# Designing a nanobody against APOBEC-3G

The target is the DNA dC->dU-editing enzyme APOBEC-3G.

Target sequence: MAAREIVCYEVEHMHNGTWVPLHQHRGFILNKASNNPGFPEGRHGELCLLDLISFWKLDLAQCYRVTCFISWSPCFSCAEKVAEFLQENPHVNLRIFAARIYDYQQGYKKGLRRLDRAGASISVMKYSEFRHCWDTFVDHRGHPFQPWEGLDEHSQDLSGRLQAVLQGN

Starting nanobody, numbered sequentially along the chain: QVQLQESGGGLVQPGGSLRLSCAASGTISRNNFMGWYRQAPGKERELVASIAGGGKTIYAESVEGRFTISRDNVKNTLYLQMNSLKPEDTAMYYCRDLNRDSWGQGTQVTVSS

The predicted pose of the binder on its target:
């Protein structure tokens, strides 16, 4: 883990059958590089998000959905830690939208399947998620989201690859 | 990812019982937040019951004591046991994966004499 990585997140709670935003729990987190005190190997943004969720002390009597938007899907070790967190925190449900599939590490497929079995939703970001992130987390000063050439084709290809992994391929 | 298919609806007399099933094509973990919704003609879709990770259940006031939500993770199936049915329970019933916002196609329940 060498580069700075941003994780954007949103939290909703269940009210009368509808997910309702908790705007005070919306924002972004930077990962921790390996040169930070107490983190000699660094800390991925998704694990920093788990730390933040624990810090919020969410009401155990309610149900929450946390949506996060990340550049790369979780690696194996992060996937295991996230899955364990979800098992220990049944009031928290997680949706992960990744722009790219991190397939450079052995075991990445097992990690993704572990997350899926733990009840996390794992998807590739498509036009709608990129537009949402632009509208919500970027200081766009009124400029509309402008998709790039090939976005739809690339997203569709990555989604097919992700579905194959989750089905055991 | 998860495809949902409801079954078990039908025509029943007031006071009768039905058991709805929702089969999932993927794995229903005990951590999946699942629910049953219904929509009567001319009305908005409303939550009937939900079951959260860890098994905590929530019911609409209109059905509490009469309906029971449950799941069987071995069969990948969510259930709604409906007892003491009333004409007001007539609706299309939908299964939902609340984390993924996935819906089934629905199954009709009609309570009529």
């Amino acid at each position: 883990m060498a580069a700075r990585e941003i994780v954007c997140y949103e939290v909703e709670h269940m009210h009368n059958g509808t997910w309702v935003p908790l705007h005070q729990h919306r924002g972004f987190i930077l990962n921790k590089a390996s040169n930070n005190p107490g983190f000699p190997e660094g800390r991925h943004g998704e694990l920093c998000l788990l730390d933040l969720i624990s810090f919020w002390k969410l009401d155990l009597a309610q149900c929450y959905r946390v949506t996060c938007f990340i550049s790369w899907s979780p690696c194996f070790s992060c996937a295991e830690k996230v899955a364990e967190f979800l098992q220990e925190n049944p009031h928290v449900n997680l949706r992960i939208f990744a722009a790219r599939i991190y397939d450079y590490q052995q075991g990445y497929k097992k990690g993704l399947r572990r997350l899926d079995r733990a009840g996390a939703s794992i998807s590739v970001m498509k036009y709608s998620e990129f537009r949402h992130c632009w509208d919500t987390f970027v200081d766009h000063r009124g400029h509309p989201f402008q998709p790039w050439e090939g976005l739809d084709e690339h997203s569709q290809d990555l989604s097919g690859r992700l579905q194959a992994v989750l089905q055991g391929n | 990812q998860v495809q949902l298919q409801e079954s078990g609806g039908g025509l029943v007399q007031p006071g009768g019982s039905l058991r709805l099933s929702c089969a999932a094509s993927g794995t229903i973990s005990r951590n999946n937040f699942m629910g049953w919704y219904r929509q009567a003609p001319g009305k908005e879709r409303e939550l009937v019951a939900s079951i959260a990770g860890g098994g905590k259940t929530i019911y609409a006031e209109s059905v509490e004591g009469r309906f029971t939500i449950s799941r069987d993770n071995v069969k990948n199936t969510l259930y709604l046991q409906m007892n003491s049915l009333k004409p007001e329970d007539t609706a299309m019933y939908y299964c939902r994966d609340l984390n993924r916002d996935s819906w089934g196609q629905g199954t009709q329940v009609t309570v009529s004499s």

Every structure and binding effect described here is computed rather than measured.

## CDR2 beside the target's loops

Problem: The first trial makes the substitution K56->V in the binder's CDR2. The lysine hydrogen-bonds to the backbone of target A61. How does a short, nonpolar side chain fare there?

Solution: The predicted effect is negative, so the starting design remains the running best. Valine makes no lasting target contact, probably because it lacks lysine's reach and donor group. Elsewhere, binder N99 gains a hydrogen bond to target N93 but loses one to target L94.

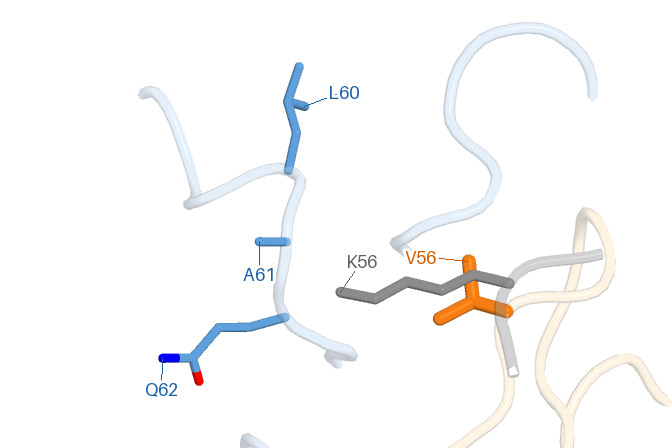
K56->V near target L60, A61 and Q62, with the old side chain gray, the new one orange and target residues blue. Only one of the repeated predictions is pictured each time, with dashes for its possible hydrogen bonds; the text counts only contacts that most of the models share.

Problem: Binder G54 only grazes target P90. What does G54->I do?

Solution: It is predicted to be harmful, and glycine stays. Isoleucine does rest against target P90, so the contacts do not explain the result. The loop may need glycine's backbone freedom.

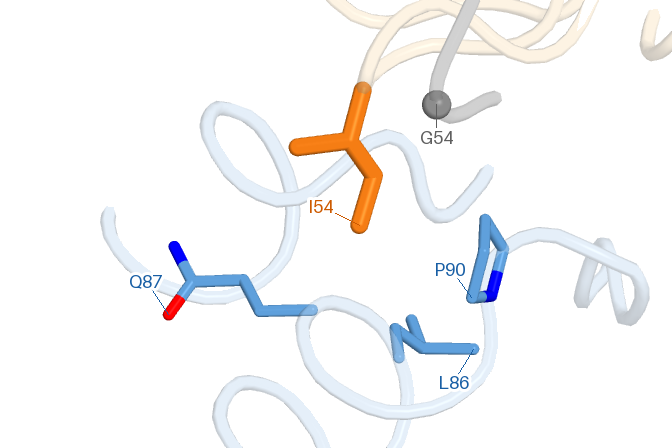
G54->I beside target L86, Q87 and P90.

## CDR3 and its CDR1 neighbor

Problem: Binder R100, in CDR3, forms a salt bridge with target D116, hydrogen-bonds to the A120 backbone and lies against S121. R100->K keeps the positive charge. Is that enough?

Solution: The predicted effect is strongly negative, and the binder can no longer be placed with confidence. Arginine's broad guanidinium group can engage several partners at once, which lysine's compact amine probably cannot match here.

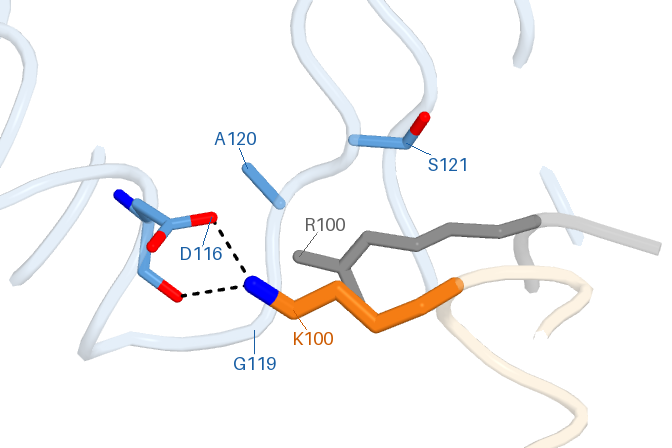
R100->K with target D116, G119, A120 and S121.

Problem: Binder L98 nestles against target M14 and W19, while its backbone hydrogen-bonds to target W19 and R65. What follows from L98->F?

Solution: The substitution is predicted to be very harmful, leaving no reliable model of the complex. Phenylalanine is also hydrophobic, so the site probably demands a particular shape as well.

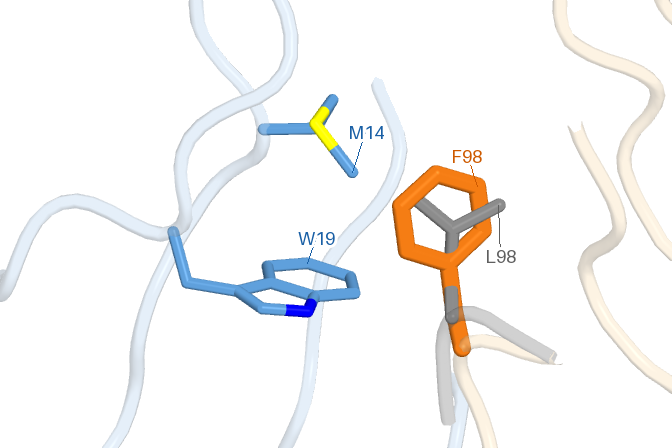
L98->F next to target M14 and W19.

Problem: Binder D101 forms salt bridges with target R65 and R95. How does the design respond to D101->G?

Solution: The predicted effect is sharply negative, with no trustworthy binding arrangement. Glycine removes the charge facing those arginines and may also loosen CDR3.

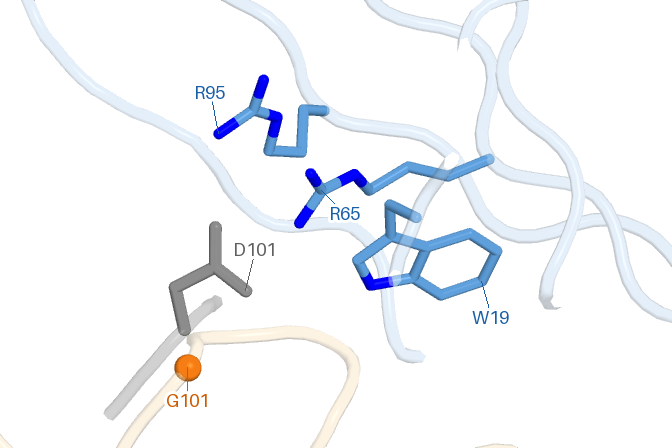
D101->G with target W19, R65 and R95.

Problem: In CDR1, binder N31 hydrogen-bonds to the backbone of target A118. What happens with the longer, charged side chain of N31->R?

Solution: This is predicted to be harmful. Arginine leans on target A118 without the hydrogen bond, and binder N99 and R100 lose their bonds to the backbones of target L94 and A120. The short amide seems better matched to the distance. The starting design is still the running best.

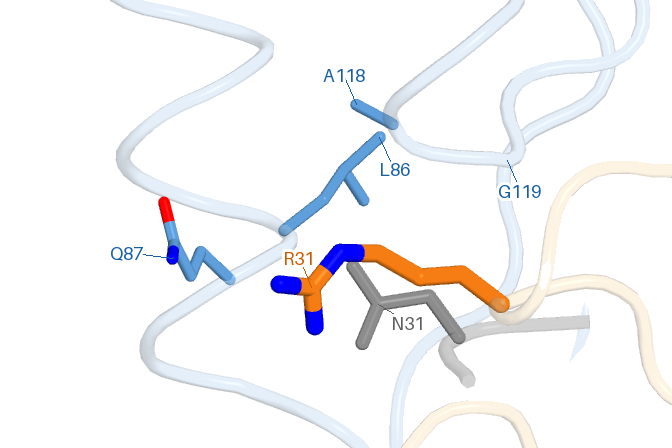
N31->R near target L86, Q87, A118 and G119.

## The surface at target M14 and C63

Problem: Binder A52, in CDR2, makes only glancing contact with target C63. What is the effect of A52->Y?

Solution: It is predicted to be very helpful, and this design becomes the running best. The ring settles against target M14 and C63, apparently covering a nonpolar patch that alanine leaves open. Binder F33 trades contact with target M14 for V92. Hydrogen bonds also appear from the binder's N31 backbone to target N93, and from binder R96 to the target's G17 backbone.

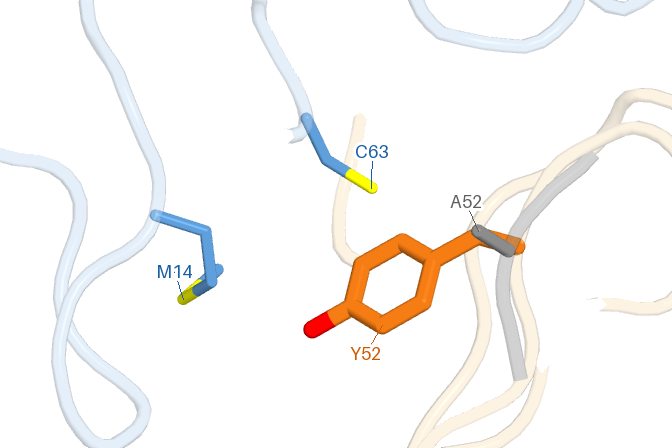
A52->Y with target M14 and C63.

Problem: Binder Y52 now lies against target M14 and C63. Y52->F removes its hydroxyl. Does that matter?

Solution: The change is predicted to be harmless but brings no clear gain, so tyrosine stays. Phenylalanine touches the same target residues, although binder N99 loses a hydrogen bond to target N93. The ring, rather than the hydroxyl, appears to supply the benefit.

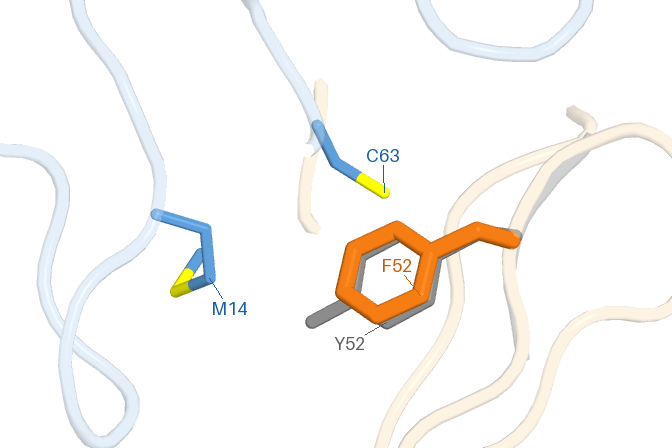
Y52->F against target M14 and C63.

Problem: Y52->D replaces the binder's ring on target M14 and C63 with a short acid. What results?

Solution: The predicted effect is negative. Aspartate merely brushes target C63 and P90, binder N31 and N99 lose hydrogen bonds to target N93, and binder F33 leaves target V92. A small, charged group probably covers this nonpolar patch poorly.

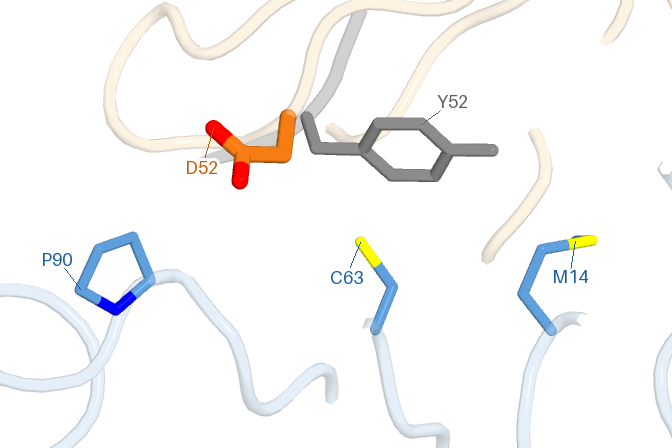
Y52->D near target M14, C63 and P90.

## Across the target's strands and nearby loops

Problem: In the running best, binder L98 touches target M14 and keeps its backbone hydrogen bonds to target W19 and R65. How does the smaller side chain of L98->V fare?

Solution: Valine is predicted to be very harmful, and no dependable complex emerges. It is shorter and branches nearer the backbone, so it likely cannot fill leucine's space.

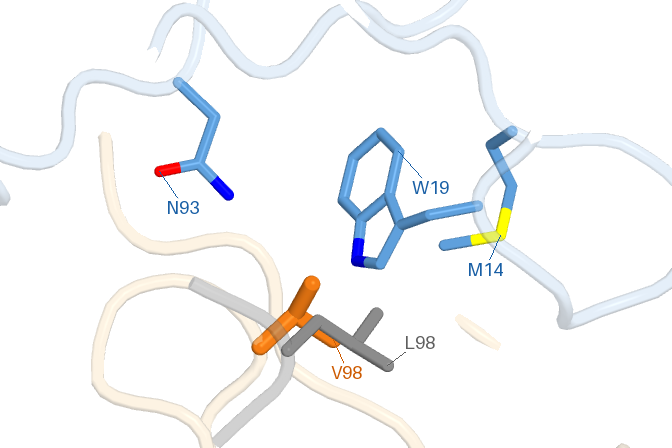
L98->V with target M14, W19 and N93.

Problem: L98->D puts an acid where the binder's leucine meets target M14 and bonds through its backbone to W19 and R65. How does a negative charge do near that arginine?

Solution: The predicted effect is strongly negative, again without a credible placement. Aspartate branches at the same carbon as leucine, but burying its charge in nonpolar surroundings is probably costly.

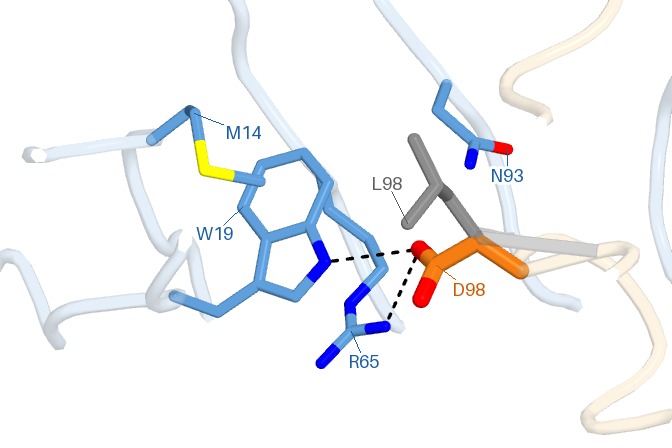
L98->D among target M14, W19, R65 and N93.

Problem: Binder G53, in CDR2, has only faint contact with target P90. What does a ring do here, in G53->Y?

Solution: It is predicted to be harmful. Tyrosine hydrogen-bonds to the target's L60 backbone and rests on P90 and H91. However, binder N31 loses its backbone bond to target N93, and binder F33 parts from target V92. The added bulk may gain local contacts by shifting CDR1.

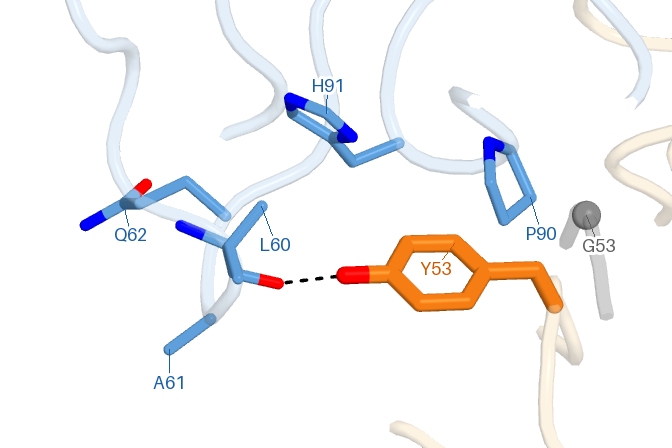
G53->Y beside target L60, A61, Q62, P90 and H91.

Problem: Binder N99, in CDR3, lies against target N93 and hydrogen-bonds to it and to the L94 backbone. Its own backbone bonds to target R65. What comes of N99->F?

Solution: The predicted effect is severely negative, and the binder's position becomes uncertain. A ring is probably too bulky for a site that suits a compact, hydrogen-bonding amide.

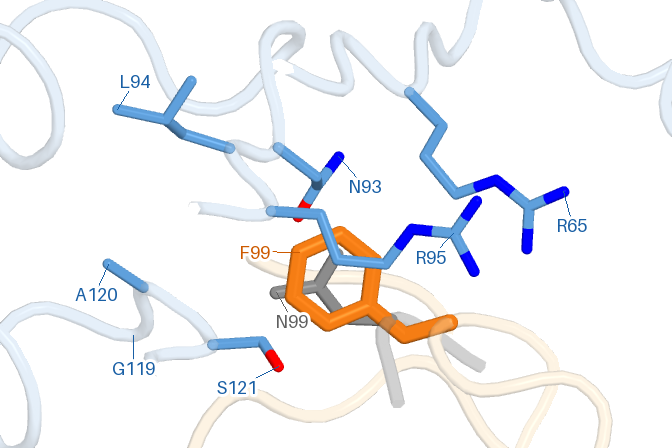
N99->F surrounded by target R65, N93, L94, R95 and S121.

Problem: Y52->E swaps the binder's ring on target M14 and C63 for an acid longer than aspartate. What difference does that make?

Solution: Glutamate is predicted to be very harmful. It touches target C63 but not M14, and the contacts that binder N31, F33 and R96 gained with tyrosine disappear. Both acids suggest that this patch disfavors negative charge, though the contacts do not clearly show why glutamate costs more.

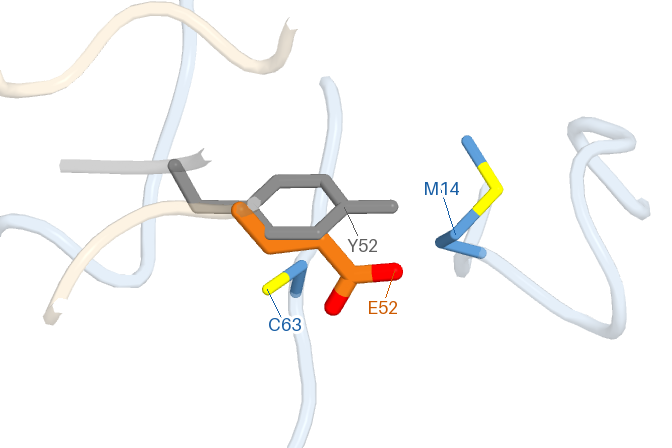
Y52->E with target M14 and C63.

Problem: Binder F33, in CDR1, sits against target W19, C63, V92 and N93. F33->Y adds a hydroxyl. How is it received?

Solution: The predicted effect is negative. Tyrosine hydrogen-bonds to the target's P90 backbone and still meets N93, but loses W19, C63 and V92. Satisfying the hydroxyl may pull the ring off its nonpolar partners.

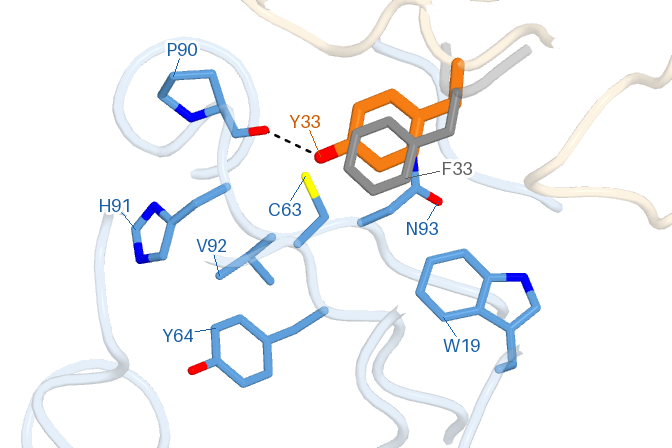
F33->Y among target W19, C63, P90, V92 and N93.

Problem: L98->I preserves size and hydrophobicity where the binder meets target M14 and bonds through its backbone to W19 and R65. Are the isomers interchangeable?

Solution: Isoleucine is predicted to be harmful, though less so than the other replacements here. It touches target W19 and keeps that backbone bond, but loses M14 and R65. Binder F33 moves from target V92 to M14, binder Y52 loses M14, and binder N31 loses its bond to target N93. Leucine's exact shape seems to matter, and A52->Y remains the only substitution carried forward.

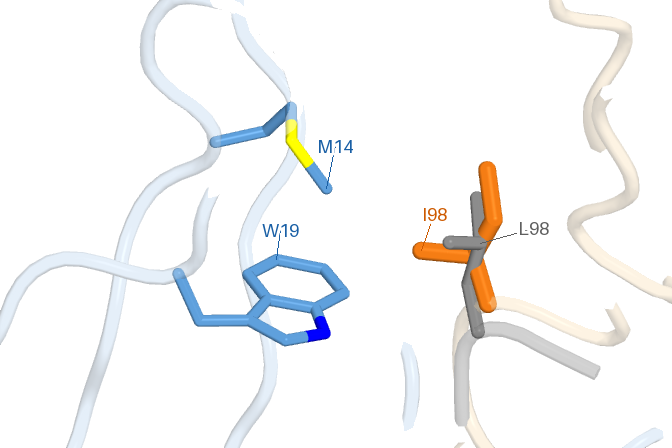
L98->I beside target M14 and W19.

## Around target G119 and S121

Problem: Binder N32, in CDR1, just skims target N93 and G119. What does N32->R do?

Solution: The predicted effect is positive, and the running best now carries both R32 and Y52. Arginine forms a salt bridge with target D116 and hydrogen-bonds to the A120 backbone, probably because it reaches partners that asparagine cannot. Binder Q1 also gains a backbone hydrogen bond to target Q163, and binder L98 regains contact with target W19.

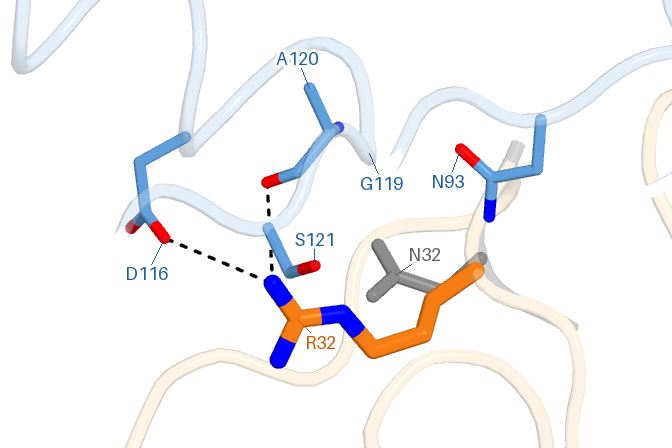
N32->R with target N93, D116, G119, A120 and S121.

Problem: Binder N99 now rests on target N93 and hydrogen-bonds to S121 and the L94 backbone, with its own backbone bonded to target R65. How does the polar ring of N99->H fare?

Solution: It is predicted to be very harmful, so asparagine stays. Histidine hydrogen-bonds to target N93 and the L94 and G119 backbones, and touches A120 and S121. Its backbone bonds to target R95 instead of R65, and binder Q1 loses its bond to target Q163. So much contact does not readily explain the penalty, but, as with phenylalanine, a ring may push CDR3 out of place.

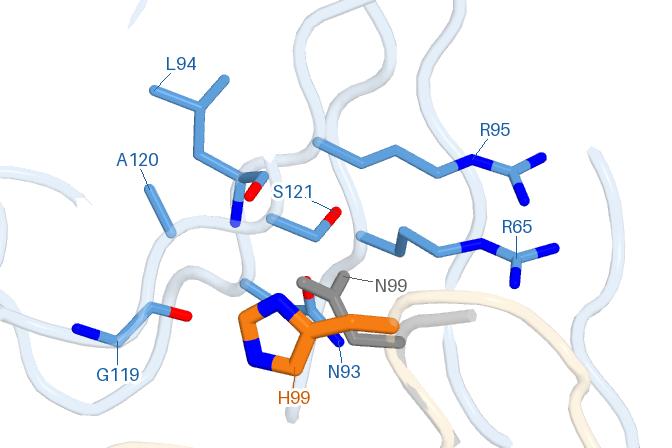
N99->H among target R65, N93, L94, R95, G119, A120 and S121.

## What the target wants

The best design overall combines A52->Y and N32->R. Its interface is modelled with confidence, and it is predicted to bind much better than the start.

Final sequence: QVQLQESGGGLVQPGGSLRLSCAASGTISRNRFMGWYRQAPGKERELVASIYGGGKTIYAESVEGRFTISRDNVKNTLYLQMNSLKPEDTAMYYCRDLNRDSWGQGTQVTVSS

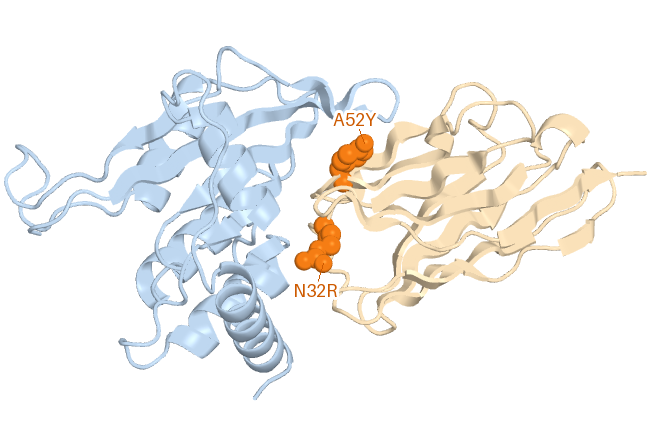
The whole final complex, with the target pale blue, the binder pale orange and the side chains that differ from the start as orange spheres.

The predictions favor keeping the binder's CDR3 core intact: leucine at 98 against target M14 and W19, a compact asparagine at 99 beside target N93 and L94, arginine at 100, and aspartate at 101 facing target R65 and R95. In the final model binder R100 only rests on target S121, while binder R32 pairs with target D116.

Around that core, they favor an aromatic ring at binder position 52 near target C63, a long positive side chain at 32, and phenylalanine at 33 against target W19 and V92. Binder N31 and K56 supply hydrogen bonds to the target's backbone at A118 and A61. Framework residues Y37 and L47 of the binder meet target G17 but are untested.

The predictions disfavor acids at binder positions 52 and 98, rings at 98 and 99, and bulky replacements for G53 and G54. Even close substitutes such as R100->K, L98->I and F33->Y carry a predicted cost, and a new contact is no assurance of a better design.